A tryptophan, set in a helix among aromatic and arginine side chains, marks the site we are studying. The target is an ABM domain-containing protein from Gammaproteobacteria, and the binder is a nanobody. Every structure and binding outcome here comes from prediction, and none has been measured.

The target sequence: MLRFLIMFMLSGMIIADDHKIPESFEDCEGRIANYYVAKLTPRGSLEGWYKATEMHREYYQSRGGKVNIYPSLQYRVDEENNTEDKIFRVSSLVVWDSQEAWNEFREFRNNRSEDEAKEDRKEYDAFVAMYDRHNEVTAQRRICLLN

The starting nanobody: QVQLQESGGGLVQAGGSLRLSCAASGNTFSLYTMGWYRQAPGKERELVASIRSDGKAYYADSVKGRFTISRDNAKNTVYLQMNSLKPEDTAVYYCAADDGGFDPTPTLLISDVDYWGQGTQVTVSS

This is the structural model for those sequences.
Amino acid sequence: MLRFLIMFMLSGMIIADDHKIPESFEDCEGRIANYYVAKLTPRGSLEGWYKATEMHREYYQSRGGKVNIYPSLQYRVDEENNTEDKIFRVSSLVVWDSQEAWNEFREFRNNRSEDEAKEDRKEYDAFVAMYDRHNEVTAQRRICLLN
Amino acid sequence: QVQLQESGGGLVQAGGSLRLSCAASGNTFSLYTMGWYRQAPGKERELVASIRSDGKAYYADSVKGRFTISRDNAKNTVYLQMNSLKPEDTAVYYCAADDGGFDPTPTLLISDVDYWGQGTQVTVSS
């Protein structure tokens, strides 16, 4: 009984620990995300930035990406816990359904022919140009969503 | 498949300059975000500079104003011009590539790197 318990506990603890908190980002078992925080450029607009996020989502999803994009507005909160009316930053969270979904899209990208990559580039350049006109990224993070 | 080969490392006096080069194989170099990472002994690999396919660049704060990243798409080569070198710049410098057409920013995150070079040593003596 004790030998079974010890082996079971060691095996169970190792498996359980490995499954809950990853040791590195590539071990993330939940959803993964890219997080972008930006300010508007001097000639940029909220509407143009929001359109860029739509073009960005469509770029991935039209190519079978298992991903969604959640644009948001950030407001500062003062020391008295009042939310300021002025938008401080715009942000987007690009959430892939899993590490596997992300890797499948990378494999697709890496297996394109030269001609496919050149055509794909036109659509990529379109949404990148829209972002560049309207926003300037001030922070970027890779995120493992734990649930 | 992309293979990356760095050159131009070496020993230099503080205040001096070096120019690193990274030659890339393959037909789609013009689509990639390219970058330079460095790793000093006992430290984690850190992004130094990166350059999007259209030439827009990112620089780490520690090198901004001293280092310049550039690319020559006709030669499949990315460069790092390092000026005003300091002993703290001593590290192995790695060329890195991500298949451009994916991330809209010029910043090359380490988890997005598809291809690494083998590294070139830069040593800055005081």

Residues are numbered sequentially along each chain, not by an antibody scheme. That tryptophan is the target's Trp102, and the binder's CDR3 loop reaches it with Phe102. CDR1 lies along the target helix carrying Ala117 and Arg121, while CDR2 brings positive charges to the target's Asp132. Each step mutates the best design so far, which we call the parent.

How would binding shift if the binder took on Leu31 to Val? It is predicted to weaken. In the parent, this CDR1 leucine rests against the target's Ala117 and Arg121. Valine is shorter and branches next to the backbone, so it may not reach them, though the variant yields no reliable complex in which to check. The parent stays.

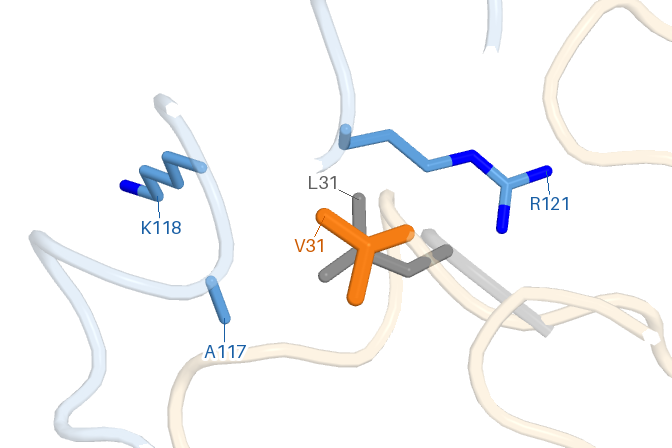
Binder Leu31 to Val beside target Ala117, Lys118 and Arg121, with the old side chain gray, the new one orange and target residues blue. These views use one predicted model apiece and draw its polar contacts as dashes; the text follows the consensus of the predictions, so the two can differ.

Can you tell me whether a variant with Ser30 to Phe and Asp103 to Leu gains or loses affinity? It loses predicted affinity. Ser30 has no stable contact to give up, but the binder's Asp103 hydrogen-bonds to the target's Tyr36 and Gln140, which a leucine side chain cannot do. With two mutations and no dependable pose, we cannot assign blame, and we keep neither.

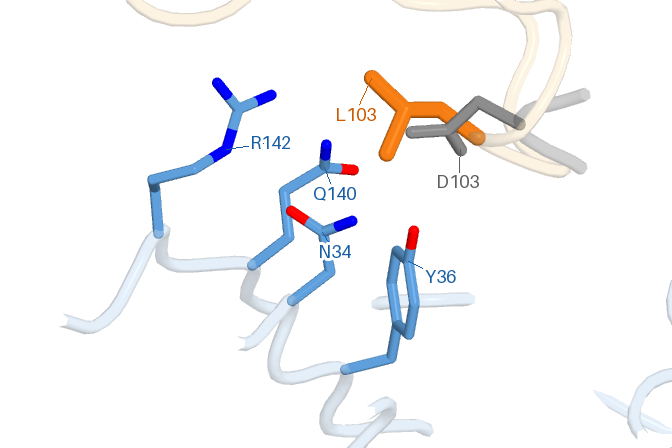
Binder Asp103 to Leu, with target Asn34, Tyr36, Gln140 and Arg142.

Could Asp99 to Glu, Asp103 to Leu and Thr107 to Arg together give a tighter hold? Yes, a far tighter one in the model. The binder's Leu103 gives up the aspartate's hydrogen bonds to the target's Tyr36 and Gln140 and settles against its Trp102, keeping a backbone hydrogen bond to Tyr124. Glu99 trades a salt bridge with the target's Arg112 for contact with Asn110, and Arg107, like the threonine, only grazes Gln140.

In CDR2, Arg52 gains contact with the target's Tyr124 and Ser53 a backbone hydrogen bond to Arg121, while Lys56 loses its salt bridge to Asp132. Covering a tryptophan with leucine plausibly helps, but no mutation is isolated here. All three pass into the new parent.

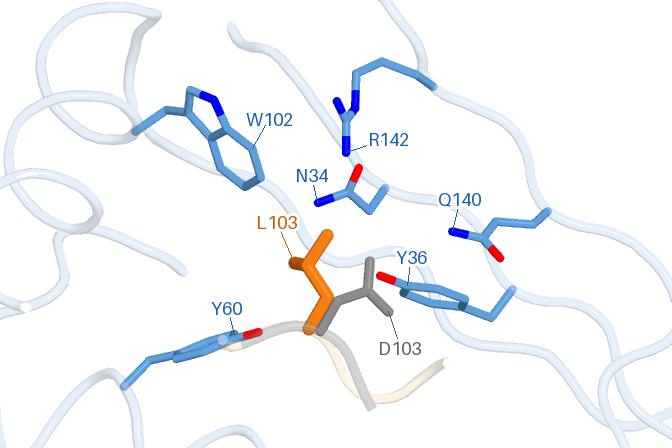
Binder Asp103 to Leu, with target Tyr36, Tyr60, Trp102 and Gln140.

Suppose Leu31 to Ile were introduced: what would happen to binding? It would probably weaken a great deal. The leucine's contact with the target's Ala117 gives way to a backbone hydrogen bond with Arg121. The binder shifts, and its Arg52 comes away from the target's Tyr124 and Val128. Moving a single branch in CDR1 apparently disturbs CDR2 as well, so we keep leucine.

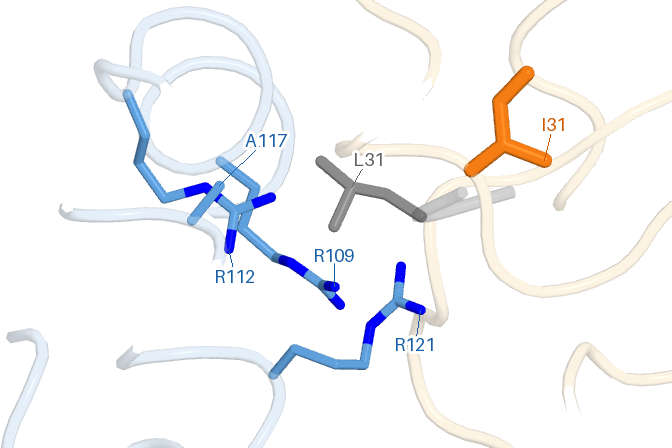
Binder Leu31 to Ile, with target Arg109, Arg112, Ala117 and Arg121.

If Ser30 to Phe were made alone, would binding suffer? Yes, the prediction is that it suffers badly. In this parent, Ser30 has a backbone hydrogen bond to the target's Arg121. Phenylalanine could make that bond too, so the contact does not explain why the model fails to place the variant. Perhaps the ring fits poorly among its present neighbours. The parent is unchanged.

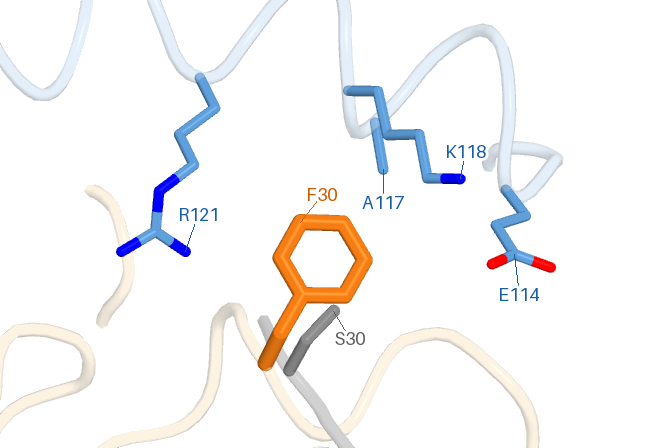
Binder Ser30 to Phe, with target Glu114, Ala117, Lys118 and Arg121.

Does a binder with Leu103 to Ile and Asp112 to Glu hold on as well as before? No, it is expected to hold far less well, and no convincing complex forms. The parent's Leu103 lies against the target's Trp102, and its Asp112 forms salt bridges with the target's Arg106 and Arg142. Both mutations preserve chemical character, which suggests that shape or reach matters in at least one place. Both are dropped.

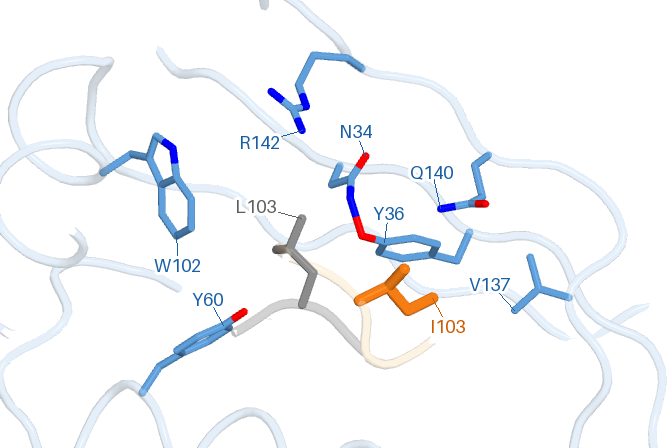
Binder Leu103 to Ile, with target Tyr36, Tyr60, Trp102 and Arg142.

How would binding respond to Leu31 to Ile, Glu99 to Arg and Leu103 to Pro? It would likely weaken sharply. The parent's residues touch the target's Ala117, Asn110 and Trp102 respectively, and the variant has no trustworthy pose. Arginine brings positive charge to an arginine-rich surface, and proline restricts the backbone. But Ile31 has already fared badly alone, so we learn little about those two. The parent stands.

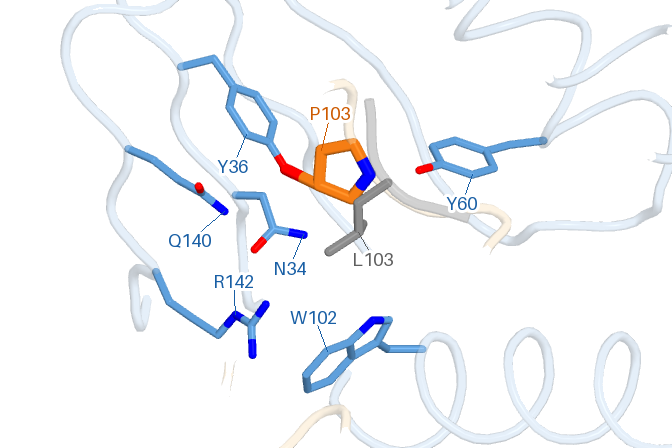
Binder Leu103 to Pro, with target Tyr36, Tyr60, Trp102 and Gln140.

Is affinity gained or lost with Asp54 to Gln and Leu109 to Tyr? Much of it is lost, by prediction. Locally, things look attractive. The binder's Gln54 removes a negative charge near the target's Asp132, hydrogen-bonds to Asp125 and touches Val128, while its Tyr109 leans on the target's Gln140, which leucine only brushed. Yet the pose moves, separating the binder's Leu31 from Ala117 and its Arg52 from Tyr124 and Val128. The new contacts seem not to repay those losses, and we discard the pair.

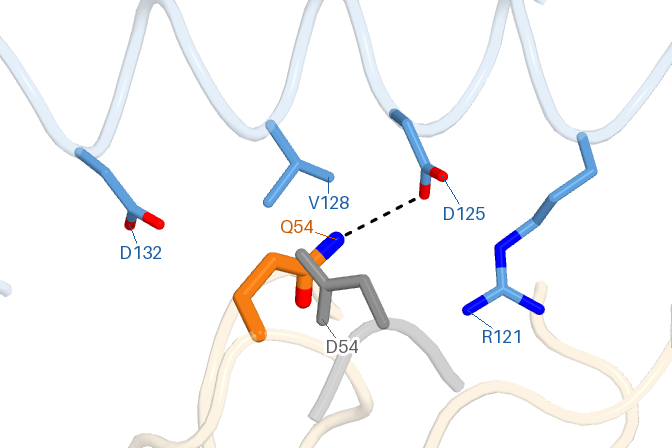
Binder Asp54 to Gln, with target Arg121, Asp125, Val128 and Asp132.

Could Leu109 to Ile with Ser111 to Trp tighten the grip? No, the computed grip is far looser, with no settled pose. The binder's Leu109 only skims the target's Gln140 and Arg142, whereas its Ser111 hydrogen-bonds to Arg142. Tryptophan removes that hydroxyl and adds considerable bulk, making it the likelier suspect, though it is not tested alone. Neither goes forward.

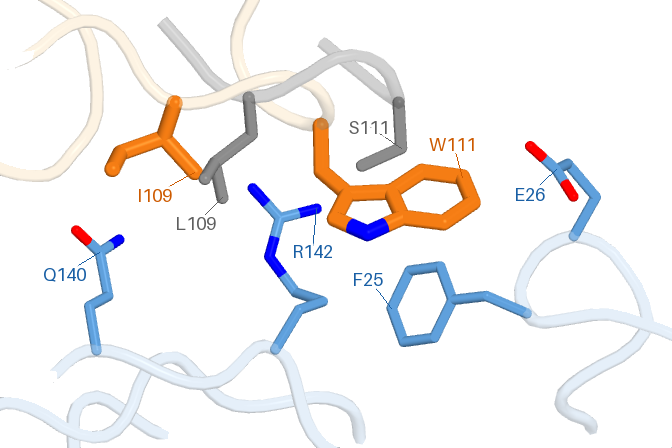
Binder Ser111 to Trp and Leu109 to Ile, with target Phe25, Glu26, Gln140 and Arg142.

Suppose we introduce Leu31 to Met: what becomes of binding? It probably becomes much weaker. Leucine rests on the target's Ala117, and methionine offers a longer, more flexible hydrophobic chain, yet the model cannot place the variant with any assurance. The contacts do not tell us why. Leucine stays for the next step.

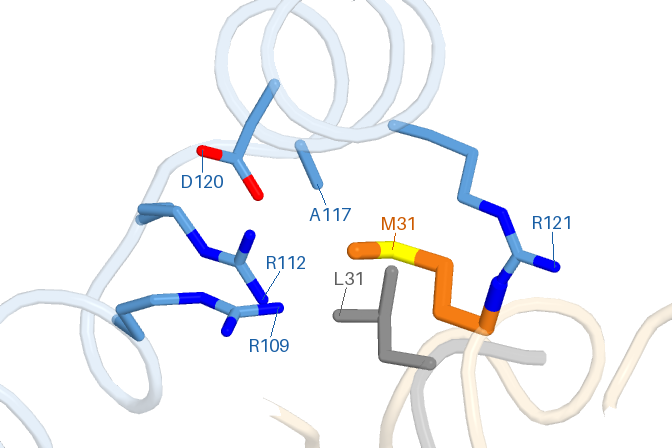
Binder Leu31 to Met, with target Arg112, Ala117, Asp120 and Arg121.

Would binding suffer from Thr105 to Met? Yes, heavily, according to the model. The binder's threonine sits against the target's Tyr36, Val137 and Gln140 and hydrogen-bonds to that glutamine. Methionine still touches Val137 and Gln140 but loses the hydrogen bond and Tyr36. The pose shifts, and CDR2 again leaves the target's Tyr124 and Val128. This spot on the strands seems suited to a compact side chain with a hydroxyl, so threonine stays.

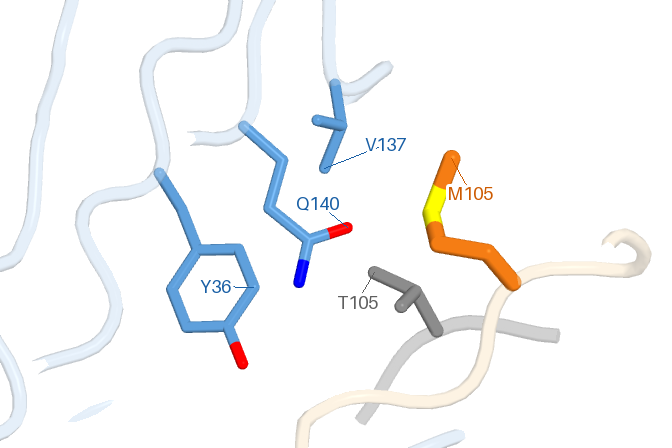
Binder Thr105 to Met, with target Tyr36, Val137 and Gln140.

Does the Phe102 to Ile variant still hold the target as well? Yes, and it is predicted to hold better. The binder's isoleucine keeps the backbone hydrogen bond to the target's Tyr60 and still nestles against its Trp102, Phe105 and Arg109, although the ring's packing with Tyr60, Trp96 and Arg106 is gone. Elsewhere, the binder's Lys56 regains its salt bridge to Asp132, while its Gly101 loses a backbone hydrogen bond to Arg109. A smaller hydrophobic group may let the loop sit more comfortably. This variant becomes the parent.

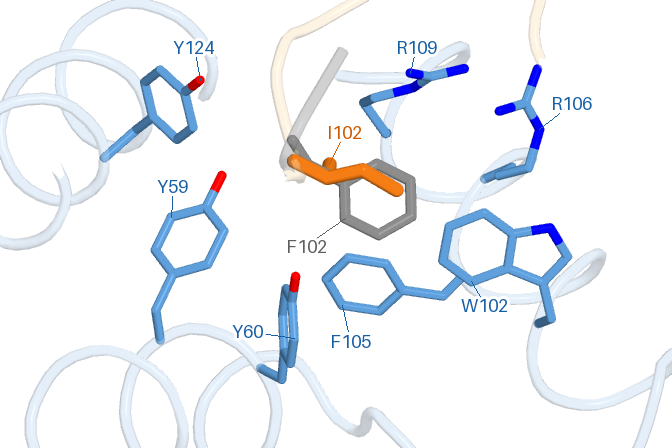
Binder Phe102 to Ile, with target Tyr60, Trp102, Phe105, Arg106 and Arg109.

How would binding change with Asp54 to Thr and Leu103 to Asp? It would likely fall steeply, and no reliable pose emerges. Threonine removes a negative charge near the target's Asp125 and Asp132, which ought to be welcome. Restoring the binder's original Asp103, however, puts a charge where leucine meets the target's Trp102. That may be the cost, though the pairing leaves it uncertain. We keep the parent.

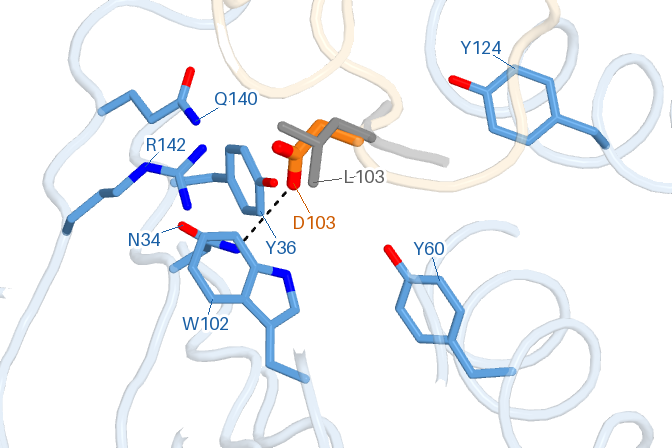
Binder Leu103 to Asp, with target Tyr36, Tyr60, Trp102 and Tyr124.

Can you say whether Asp98 to Val with Gly100 to Asp raises or lowers affinity? It lowers predicted affinity greatly. The binder's Asp98 pairs with the target's Arg106 and Arg109, and the backbone of Gly100 hydrogen-bonds to Arg109. Valine cannot form salt bridges, and aspartate lacks glycine's conformational freedom. Either could explain why no credible complex appears, and both are set aside.

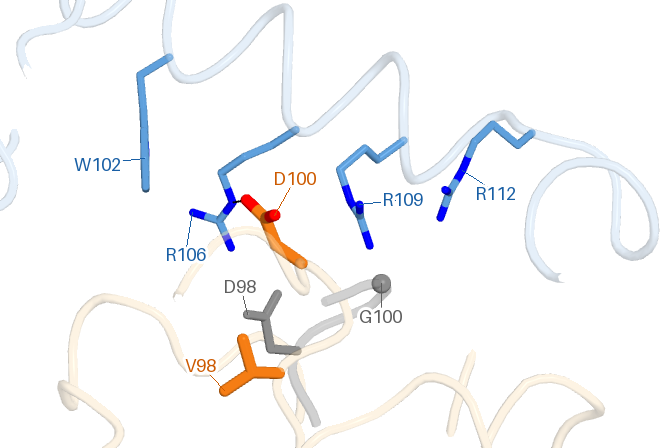
Binder Gly100 to Asp and Asp98 to Val, with target Trp102, Arg106, Arg109 and Arg112.

Could Ile102 to Tyr give a firmer hold? No, a far looser one is expected, without a dependable pose. The isoleucine fits against the target's Trp102, Phe105 and Arg109. Phenylalanine was accommodated here, if less well, so a ring alone is not the whole explanation. Tyrosine's hydroxyl may add length and polarity that the pocket cannot accept. Isoleucine remains.

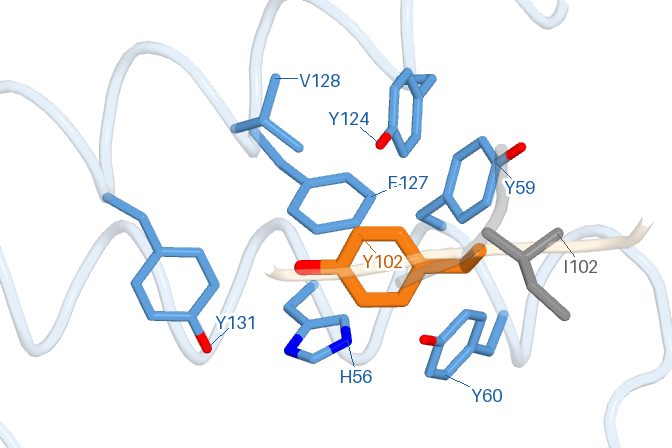
Binder Ile102 to Tyr, laid onto the parent's pose, with target His56, Tyr59, Tyr60 and Tyr124.

Suppose Leu31 to Tyr, Arg52 to Asn and Thr105 to Gly came in together: what then? Binding would probably weaken severely, as the model finds no firm placement. In the parent, Leu31 meets the target's Ala117 and Arg121, Arg52 lies across Tyr124 and Val128 and pairs with Asp132, and Thr105 hydrogen-bonds to Gln140. Asparagine lacks arginine's reach and charge, and glycine has no side chain. With all three loops altered, we cannot divide the blame, and the parent stays.

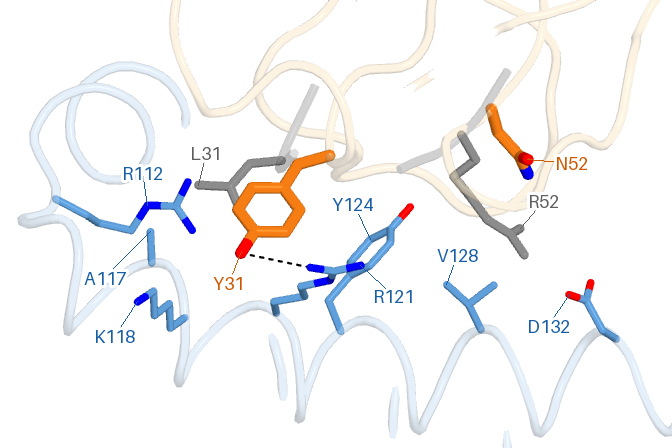
Binder Leu31 to Tyr and Arg52 to Asn, with target Ala117, Arg121, Tyr124, Val128 and Asp132.

If Gly101 to Asn, Ile102 to Trp and Arg107 to Asn were made, would binding suffer? Yes, predicted binding suffers greatly, and the pose is unresolved. The binder's Gly101 and Arg107 touch the target only lightly, while its Ile102 is lodged against the target's Trp102 and Phe105. An oversized ring there would fit what we saw with tyrosine, but losing a flexible glycine could also matter. None is kept.

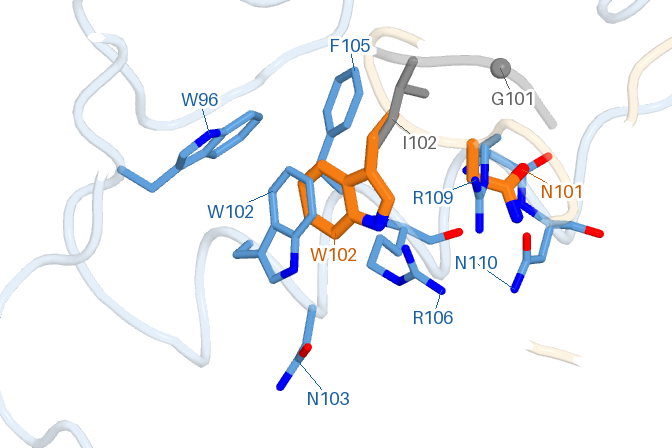
Binder Ile102 to Trp and Gly101 to Asn, laid onto the parent's pose, with target Trp96, Trp102, Phe105 and Arg109.

Does a binder with both Ser30 to Phe and Leu31 to Met hold on as well as the parent? Yes, and the modelled hold is better still. Phe30 keeps the backbone hydrogen bond to the target's Arg121 and lays its ring against Ala117 and Lys118. Met31 leaves Ala117, stays with Arg121 and reaches the target's Arg112 and Asp120. The binder's Asn27 and Thr28 gain contact with the target's Glu114, and its Gly101 gains a backbone hydrogen bond to Tyr59, though Ser53 loses its bond to Arg121.

Each mutation fared badly alone, so they may cooperate, with methionine making room for the ring at Ala117. Those earlier steps preceded the binder's Ile102, however, which could also contribute. Both mutations are kept.

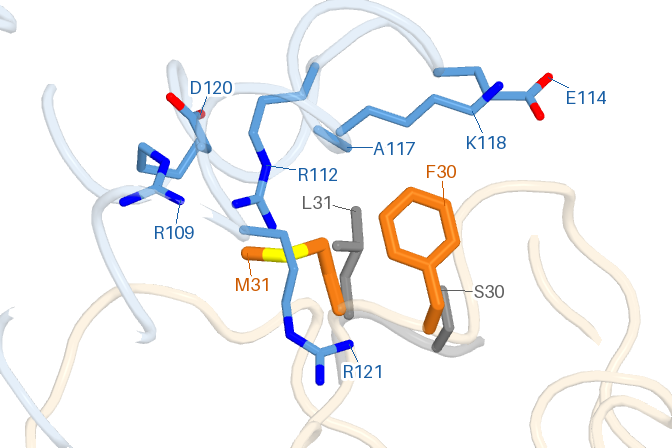
Binder Leu31 to Met and Ser30 to Phe, with target Arg112, Ala117, Lys118, Asp120 and Arg121.

This is the best design overall, with a confidently modelled interface and far better predicted binding than the start. It carries Ser30 to Phe, Leu31 to Met, Asp99 to Glu, Phe102 to Ile, Asp103 to Leu and Thr107 to Arg.

Its sequence: QVQLQESGGGLVQAGGSLRLSCAASGNTFFMYTMGWYRQAPGKERELVASIRSDGKAYYADSVKGRFTISRDNAKNTVYLQMNSLKPEDTAVYYCAADEGGILPTPRLLISDVDYWGQGTQVTVSS

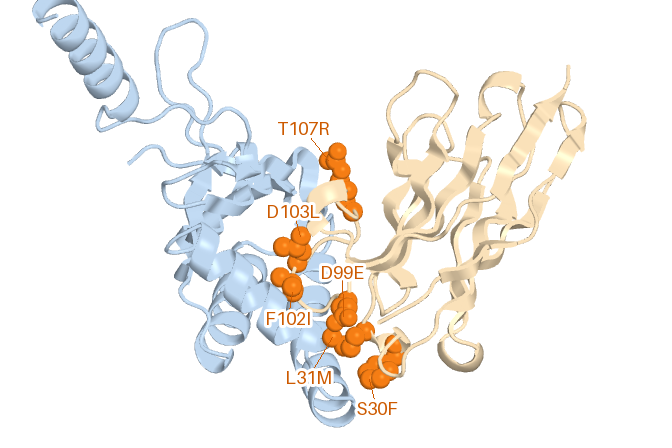
The whole final complex, with the target pale blue, the binder pale orange and side chains that differ from the start as orange spheres.

So what does this target want? Around its Trp102, the predictions favor medium-sized aliphatic side chains: isoleucine at binder position 102 and leucine at 103, the latter adopted only alongside other mutations. Next to them, the binder's Pro104 meets the target's Tyr36, His56 and Tyr131, and a compact Thr105 supplies packing and a hydrogen bond to Gln140.

Around that core, the favored designs keep the binder's Asp98, Asp112 and Asp114 facing the target's Arg106 and Arg142, its Ser111 bonded to Arg142, and glycines at 100 and 101. Its Arg52 and Lys56 answer the target's Asp132, with Arg52 also covering Tyr124 and Val128. Against the helix bearing Ala117 and Arg121, the predictions favor Phe30 and Met31 as a pair.

They disfavor tyrosine, and perhaps tryptophan, at binder position 102, methionine at 105, valine or isoleucine at 31, and mutations that win a local contact while pulling CDR2 off its helix.